The target is a bacterial copper chaperone.

Target sequence: MKKTLVLMAMVLLAMPALAADHPLKTPSGWFDMSNCVFCKNLIADPELLHHAQWETLPTATGMVLVMEVEPEWAAAMAKANAAMEATGAKLHSGEMKMADAKMCGFCTAYGELMMGGVTFETIKGDVADLTLASSSDPKMVEKMHMIAKRNTDEMAIMMGASAADPHAGHKH

Starting binder sequence: EKELSNEELAEIALDKFIKKLSKKSGMSIEEARKLVKKKLKKQDLDPKNLEAIRIFLMIFYYYFFSNN

Backbone model:
């Protein structure tokens, strides 16, 4: 009963006037797993996102992206990441047309960091995978801090957790 | 309201990238511009399509400087 009610609530939030779809994007387009040429690889297996979590945290020199996936789903996540890398290669070769591709806001910002000279290091751990993004340029560090906050806010919206509680003790 | 159109933003993004390519690679501005135009033509890209240009620049940068 309780598990059924939780699933019904998620479906109801996705269905108020439309067919039952899971939230795969935020209204702003910061995250968009339906249309982003890179991020849509995460929903090739429609169950994968239910078994993974992401967190983006500011650091002194930039930010860290933390991804945790249930051990049974590690191979599926690795396949999704390989597909993202393959997408980049296909765009580069022209096998995939850039004119027909879209990027979500986060992937666009990530690319701007890369072109801004930000250093990225990926560390695969047993508990989580980490991507460390760092720069010696204070303006790039500030930009990464803003991205970390935006990722946190947009993730909360996409998962339904950021809905401001209208029952907080001060109703206007 | 926007002060610049998406077409103008695409032109600015290309100009900034050409300067960055020139500085980082050591080629002249004119050589960098010719290379970027050649790659755009190979990809059959409209240089005024902001969304496509953003993808193009990121991919160009990645493969030219990072993982070759």
């Amino acid at each position: 009963m309780k598990k059924t009610l939780v699933l019904m609530a998620m479906v109801l939030l996705a269905m108020p006037a439309l067919a039952a779809d899971h939230p795969l994007k935020t209204p702003s387009g910061w995250f968009d797993m339906s249309n982003c040429v890179f991020c849509k690889n995460l929903i090739a297996d429609p169950e994968l996102l239910h078994h993974a979590q992401w967190e983006t945290l500011p650091t002194a020199t930039g930010m860290v992206l933390v991804m945790e996936v249930e051990p049974e789903w590690a191979a599926a996540m690795a396949k999704a990441n390989a597909a993202m890398e393959a997408t980049g290669a296909k765009l580069h070769s022209g096998e995939m047309k850039m004119a027909d591709a879209k990027m979500c806001g986060f992937c666009t910002a990530y690319g701007e960091l890369m072109m801004g000279g930000v250093t990225f290091e990926t560390i695969k751990g047993d508990v989580a995978d980490l991507t460390l993004a760092s720069s010696s340029d204070p303006k790039m560090v500030e930009k990464m801090h803003m991205i970390a906050k935006r990722n946190t806010d947009e993730m909360a919206i996409m998962m339904g957790a950021s809905a401001a509680d209208p029952h907080a003790g001060h109703k206007h | 309201e926007k002060e610049l159109s998406n077409e103008e933003l695409a032109e600015i993004a290309l100009d900034k990238f050409i300067k960055k390519l020139s500085k980082k690679s050591g080629m002249s501005i004119e050589e960098a511009r010719k290379l970027v135009k050649k790659k755009l033509k190979k990809q059959d890209l409209d240089p005024k399509n902001l969304e496509a240009i953003r993808i193009f620049l990121m991919i160009f940068y990645y493969y030219f400087f990072s993982n070759n």

All structures and binding outcomes here are computed predictions, untested by experiment.

## Mutant 1

Ile29Val + Lys37Leu + Lys48Asn changes binder residues in helix 2 and the following loop, none in steady contact with the target. The mutant is predicted to diminish binding greatly, so the starting binder remains the working design. The new residues make no steady contact either, leaving the loss unexplained.

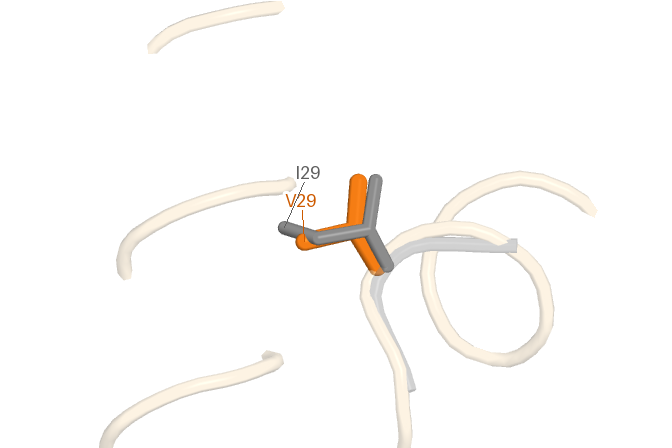
Ile29Val, with the old binder laid onto the new pose (old side chain gray, new orange; target residues, blue in close-ups, are too distant to appear). Dashes in these pictures mark polar contacts in a single prediction; the text follows the consensus of the predictions, so the two can differ.

## Mutant 2

In Lys20Leu + Leu45Val + Ala52Gln, the helix 1 lysine hydrogen-bonds to the backbone of target Met115, the loop leucine rests on target Met98 and Ala99, and the helix 3 alanine grazes that pair. This is a better predicted binder and becomes the working design. Leu20 packs against Met115, Val45 keeps only Met98, and Gln52 reaches both Met98 and Ala99. Better coverage of these nonpolar residues may help, although binder Gln43 and Ile59 lose their packing on Met98.

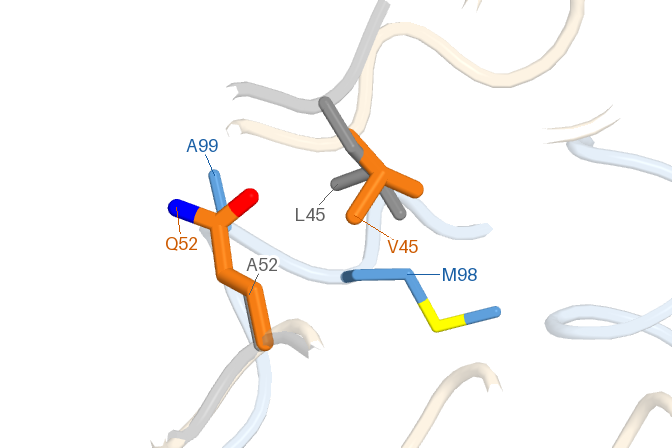
Leu45Val and Ala52Gln with target Met98 and Ala99.

## Mutant 3

Phe17Ile + Phe56Tyr + Asn67Gln replaces the phenylalanines on target Met115 and Met98, respectively, and a tail residue brushing target Lys2. The mutant comes out far behind in the prediction. Ile17 and Tyr56 keep their partners, and binder Arg54 gains a salt bridge to target Glu112, but Leu20 leaves Met115 and Gln43 loses its hydrogen bond to target Leu91. Poorer coverage of Met115 may contribute.

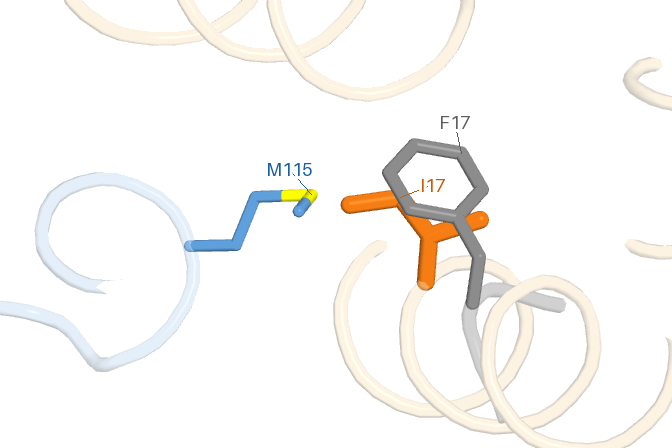
Phe17Ile with target Met115.

## Mutant 4

Phe17Asp + Arg54Met + Tyr62Arg alters the phenylalanine on target Met115, an arginine skimming target Met103 and Thr108, and a tyrosine that packs on target Met114 and Lys3 and hydrogen-bonds to the latter's backbone. Predicted binding falls sharply. No reliable pose emerges, plausibly because charges replace rings that covered methionines.

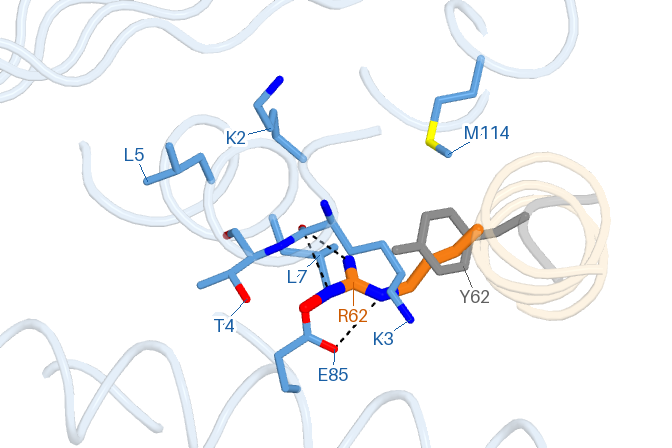
Tyr62Arg with target residues including Lys3, Glu85 and Met114.

## Mutant 5

In Ser5Thr + Lys39Glu + Met58Ile, the serine has no steady partner, the lysine hydrogen-bonds to the backbone of target His92, and the methionine lies against target Phe38, Met103, Gly111 and Met114. Predicted binding is essentially unchanged, and the working design stays. Glu39 loses the hydrogen bond, while Ile58 packs on Met103, Gly111 and target Met115. Position 58 appears to tolerate a branched hydrophobic residue.

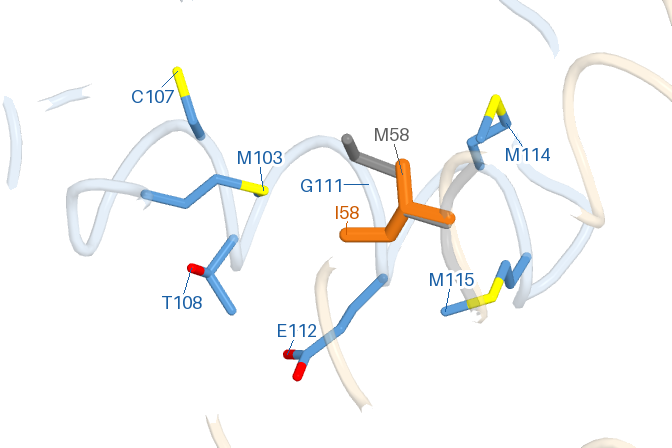
Met58Ile with target residues including Met103, Gly111 and Met115.

## Mutant 6

Ile55Lys + Tyr61Ile + Tyr62Gln changes helix 3. Ile55 nestles among target Leu91, Met98, Ala101, Lys102 and Met103; both tyrosines cover target Met114, with Tyr61 also bonding to its backbone and touching Met115. The result is a much poorer predicted binder. It cannot be placed with confidence, perhaps because a charge enters a largely nonpolar pocket as both rings disappear.

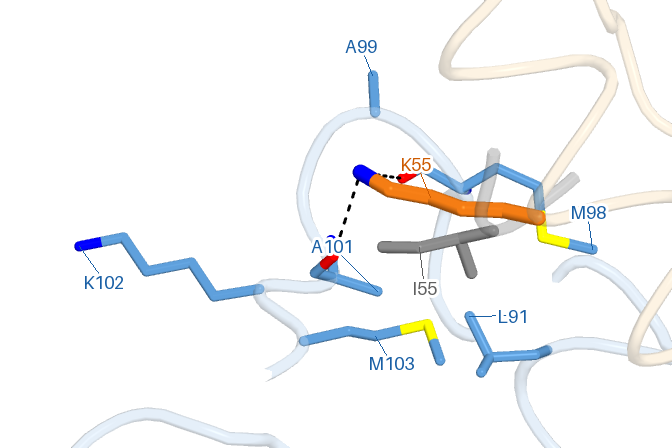
Ile55Lys with target residues including Leu91, Met98 and Met103.

## Mutant 7

Lys39Met + Ile55Tyr + Tyr61His changes the residues that meet target His92, the Met98 pocket and Met114, respectively. The combination is predicted to diminish binding severely. No dependable pose is found; tyrosine may be too bulky for the pocket, and histidine too polar for the methionine surface.

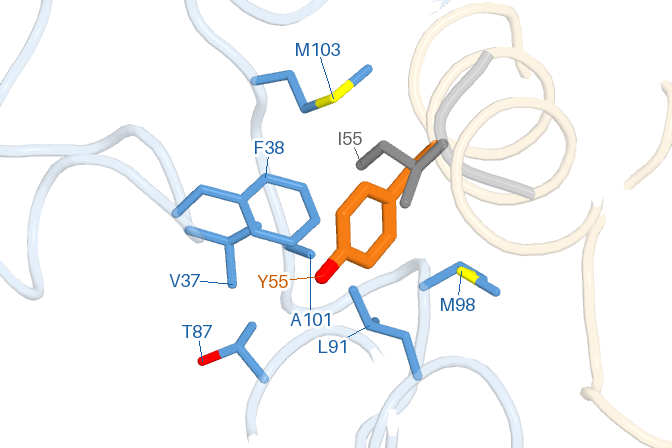
Ile55Tyr, laid onto the working design's pose, with target residues including Phe38, Leu91 and Met103.

## Mutant 8

Leu20Phe + Lys39Ile + Tyr62Glu replaces residues touching target Met115, His92, and Lys3 and Met114, respectively. In the prediction it falls far behind. Phe20 and Ile39 find no steady partner, and Glu62 hydrogen-bonds to target Thr4 instead of covering Met114. Binder Phe17 also leaves Met115, so exposure of these methionines is a likely cost.

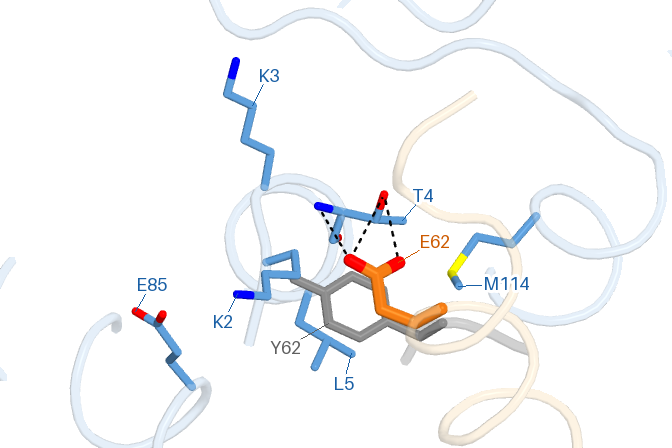
Tyr62Glu with target residues including Thr4 and Met114.

## Mutant 9

Phe56Gly + Ile59Leu + Tyr61Leu alters the ring on target Met98, the isoleucine against target Gly88, Leu91 and His92, and the tyrosine on target Met114 and Met115. Predicted binding is far weaker. Gly56 scarcely reaches Met98, Leu59 loses His92, and Leu61 keeps its packing without the backbone hydrogen bond. Glycine may also destabilize helix 3.

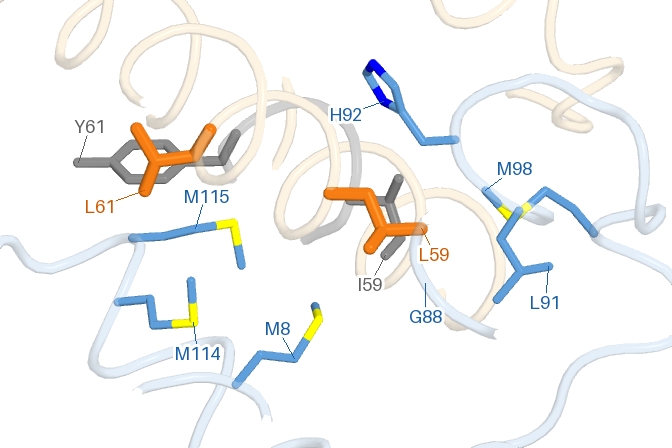
Ile59Leu and Tyr61Leu with target residues including Leu91, His92, Met114 and Met115.

## Mutant 10

In Glu51Arg + Ile55Glu + Asn67Asp, Ile55 fills the target's Met98 pocket, while Glu51 and Asn67 only brush target Lys102 and Lys2. This mutant is a far poorer predicted binder. Its pose is uncertain, and the cost of burying a carboxylate at position 55 is the likeliest reason.

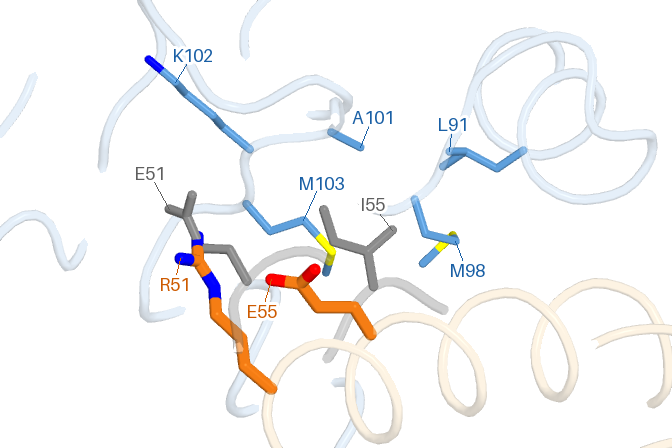
Ile55Glu and Glu51Arg with target residues including Met98, Lys102 and Met103.

## Mutant 11

Gln52Ile + Arg54Trp + Ile55Trp changes the glutamine on target Met98 and Ala99, the arginine near target Thr108, and the pocket isoleucine. The mutant comes out well behind, with a large predicted loss. No convincing pose forms, suggesting that hydrophobicity alone is insufficient: adjacent tryptophans probably crowd the site.

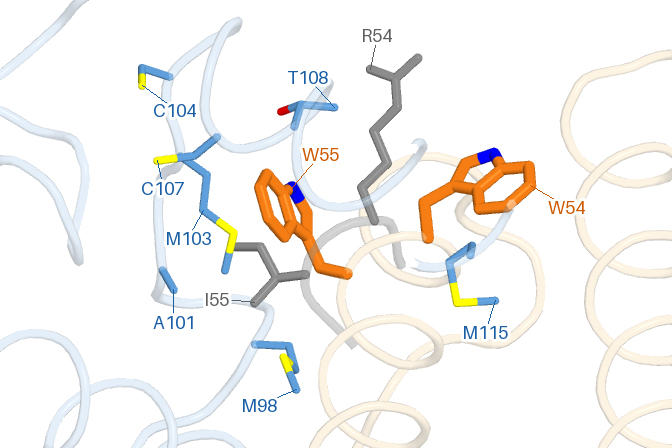
Ile55Trp and Arg54Trp with target residues including Met98, Met103 and Thr108.

## Mutant 12

Gln52Asn + Ile55Lys + Tyr62His replaces the contacts with target Met98 and Ala99, the neighboring pocket, and target Lys3 and Met114. It is predicted to diminish binding drastically. Again the pose is unreliable. Sharing Ile55Lys with mutant 6 casts suspicion on the lysine, but both mutants also lose Tyr62.

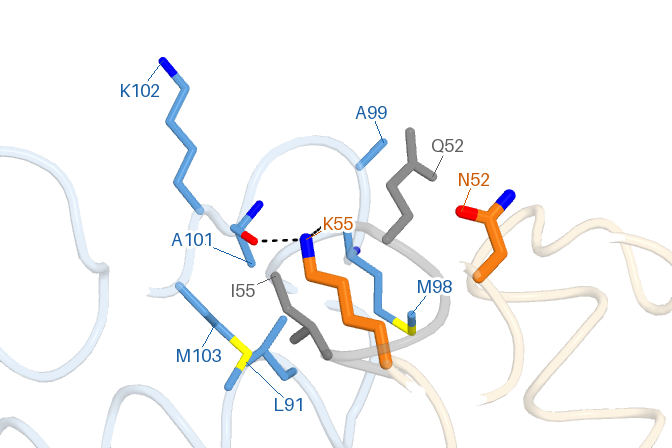
Ile55Lys and Gln52Asn with target residues including Met98, Ala99 and Met103.

## Mutant 13

Phe17Trp + Gln52Glu + Tyr61Phe alters residues on target Met115, on Met98 and Ala99, and on Met114 and Met115, respectively. A much poorer predicted binder results. All keep their packing partners, but Phe61 lacks the hydrogen bond to Met114, and binder Gln43 loses its bond to target Leu91. These modest changes do not clearly explain so large a drop.

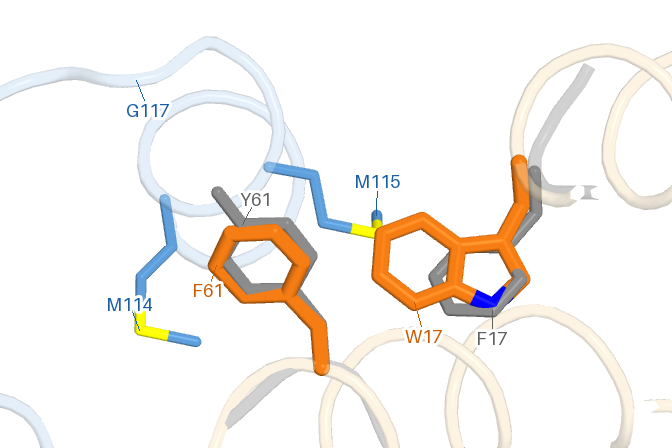
Tyr61Phe and Phe17Trp with target Met114, Met115 and Gly117.

## Mutant 14

In Gln43Leu + Ile55Leu + Met58Ile, the helix 2 glutamine hydrogen-bonds to the backbones of target Leu91 and His92, Ile55 occupies the pocket, and Met58 spans target Phe38, Met103, Gly111 and Met114. The trio is predicted to boost binding and is carried into the working design. Leu43 makes only glancing contacts. Leu55 trades target Ala101 and Lys102 for Phe38, Ile58 packs as in mutant 5, and binder Ile59 regains target Met98. A snugger nonpolar fit may be responsible, though no mutation is tested alone.

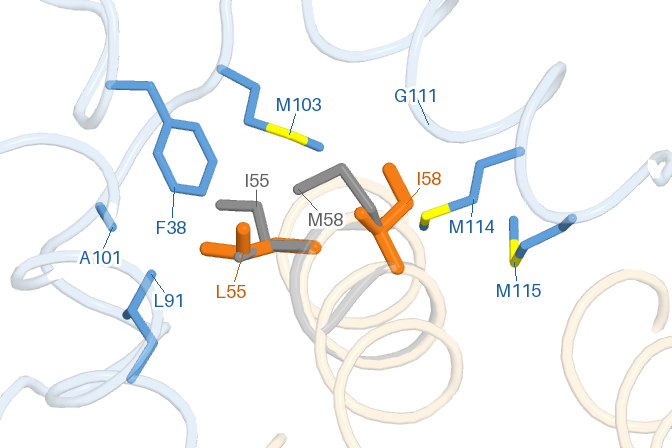
Met58Ile and Ile55Leu with target residues including Phe38, Leu91, Met103 and Met115.

## Mutant 15

Leu43Tyr + Gln52Val + Phe56Ile changes the leucine skirting target Leu91 to Gly94 and the glutamine and phenylalanine lying on target Met98. The prediction puts it far behind the new working design. No trustworthy pose is obtained; the shorter, branched side chains at 52 and 56 may cover Met98 poorly.

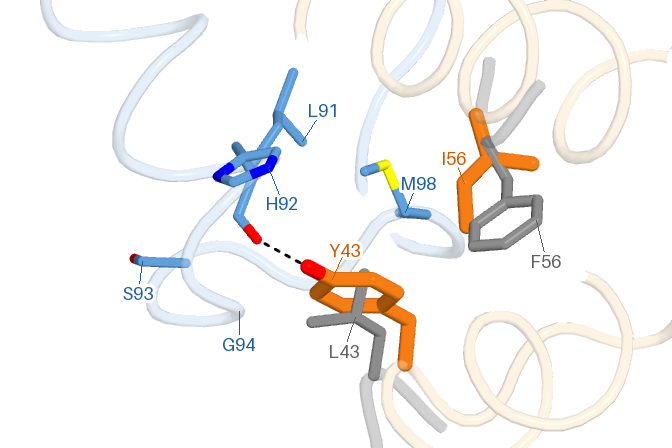
Leu43Tyr and Phe56Ile with target residues including Leu91, His92 and Met98.

## Mutant 16

Leu20Tyr + Arg54Glu + Phe56Thr replaces the leucine on target Met115, the arginine grazing target Glu112, and the ring on target Met98. Predicted binding drops steeply. Thr56 still touches Met98, but binder Gln52 no longer does, and Tyr20, Phe17 and Leu57 all lack steady contact with Met115. Glu54 lies near Glu112, so repulsion probably compounds the lost packing.

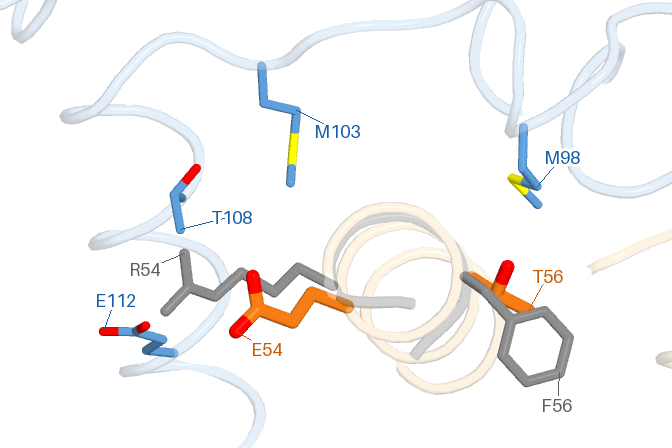
Arg54Glu and Phe56Thr with target Met98, Met103, Thr108 and Glu112.

## What the target wants

The best design is mutant 14, which carries Lys20Leu + Gln43Leu + Leu45Val + Ala52Gln + Ile55Leu + Met58Ile. It is a better predicted binder than the start, with a confidently modelled interface.

Final sequence: EKELSNEELAEIALDKFIKLLSKKSGMSIEEARKLVKKKLKKLDVDPKNLEQIRLFLIIFYYYFFSNN

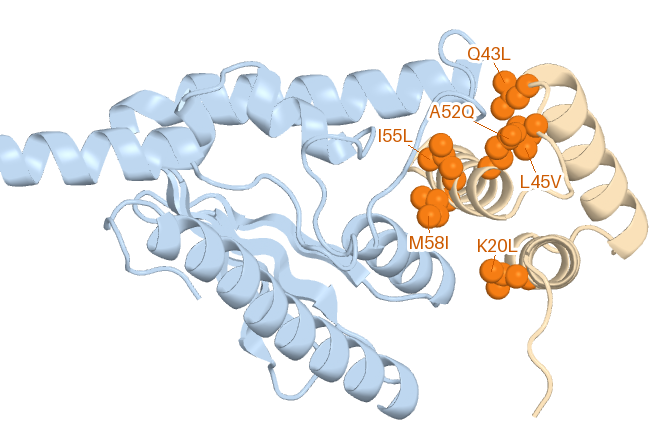
The final complex, with the target pale blue, the binder pale orange and the mutated side chains as orange spheres.

The predictions favor nonpolar packing on the target's methionines, chiefly from binder helix 3. Position 55 suits leucine or isoleucine in the pocket formed by target Phe38, Leu91, Met98 and Met103, flanked by isoleucine or methionine at 58 and isoleucine at 59. Binder Val45, Gln52 and Phe56 cover target Met98, while Phe17, Leu20 and Leu57 cover target Met115. Tyrosines are favored at 61 and 62, over target Met114, with Tyr62 also hydrogen-bonding to target Glu85. Binder Tyr63, never varied, packs on target Gly88, Ala89 and His92.

The predictions disfavor charged or aromatic residues at 55, aromatics at 20, an acid at 54 beside target Glu112, and replacement of Phe17, Phe56, Tyr61 or Tyr62, even by similar residues. Because every mutant combines several mutations, these preferences are inferences, and mutant 1 shows that changes away from the interface can also carry a large predicted cost.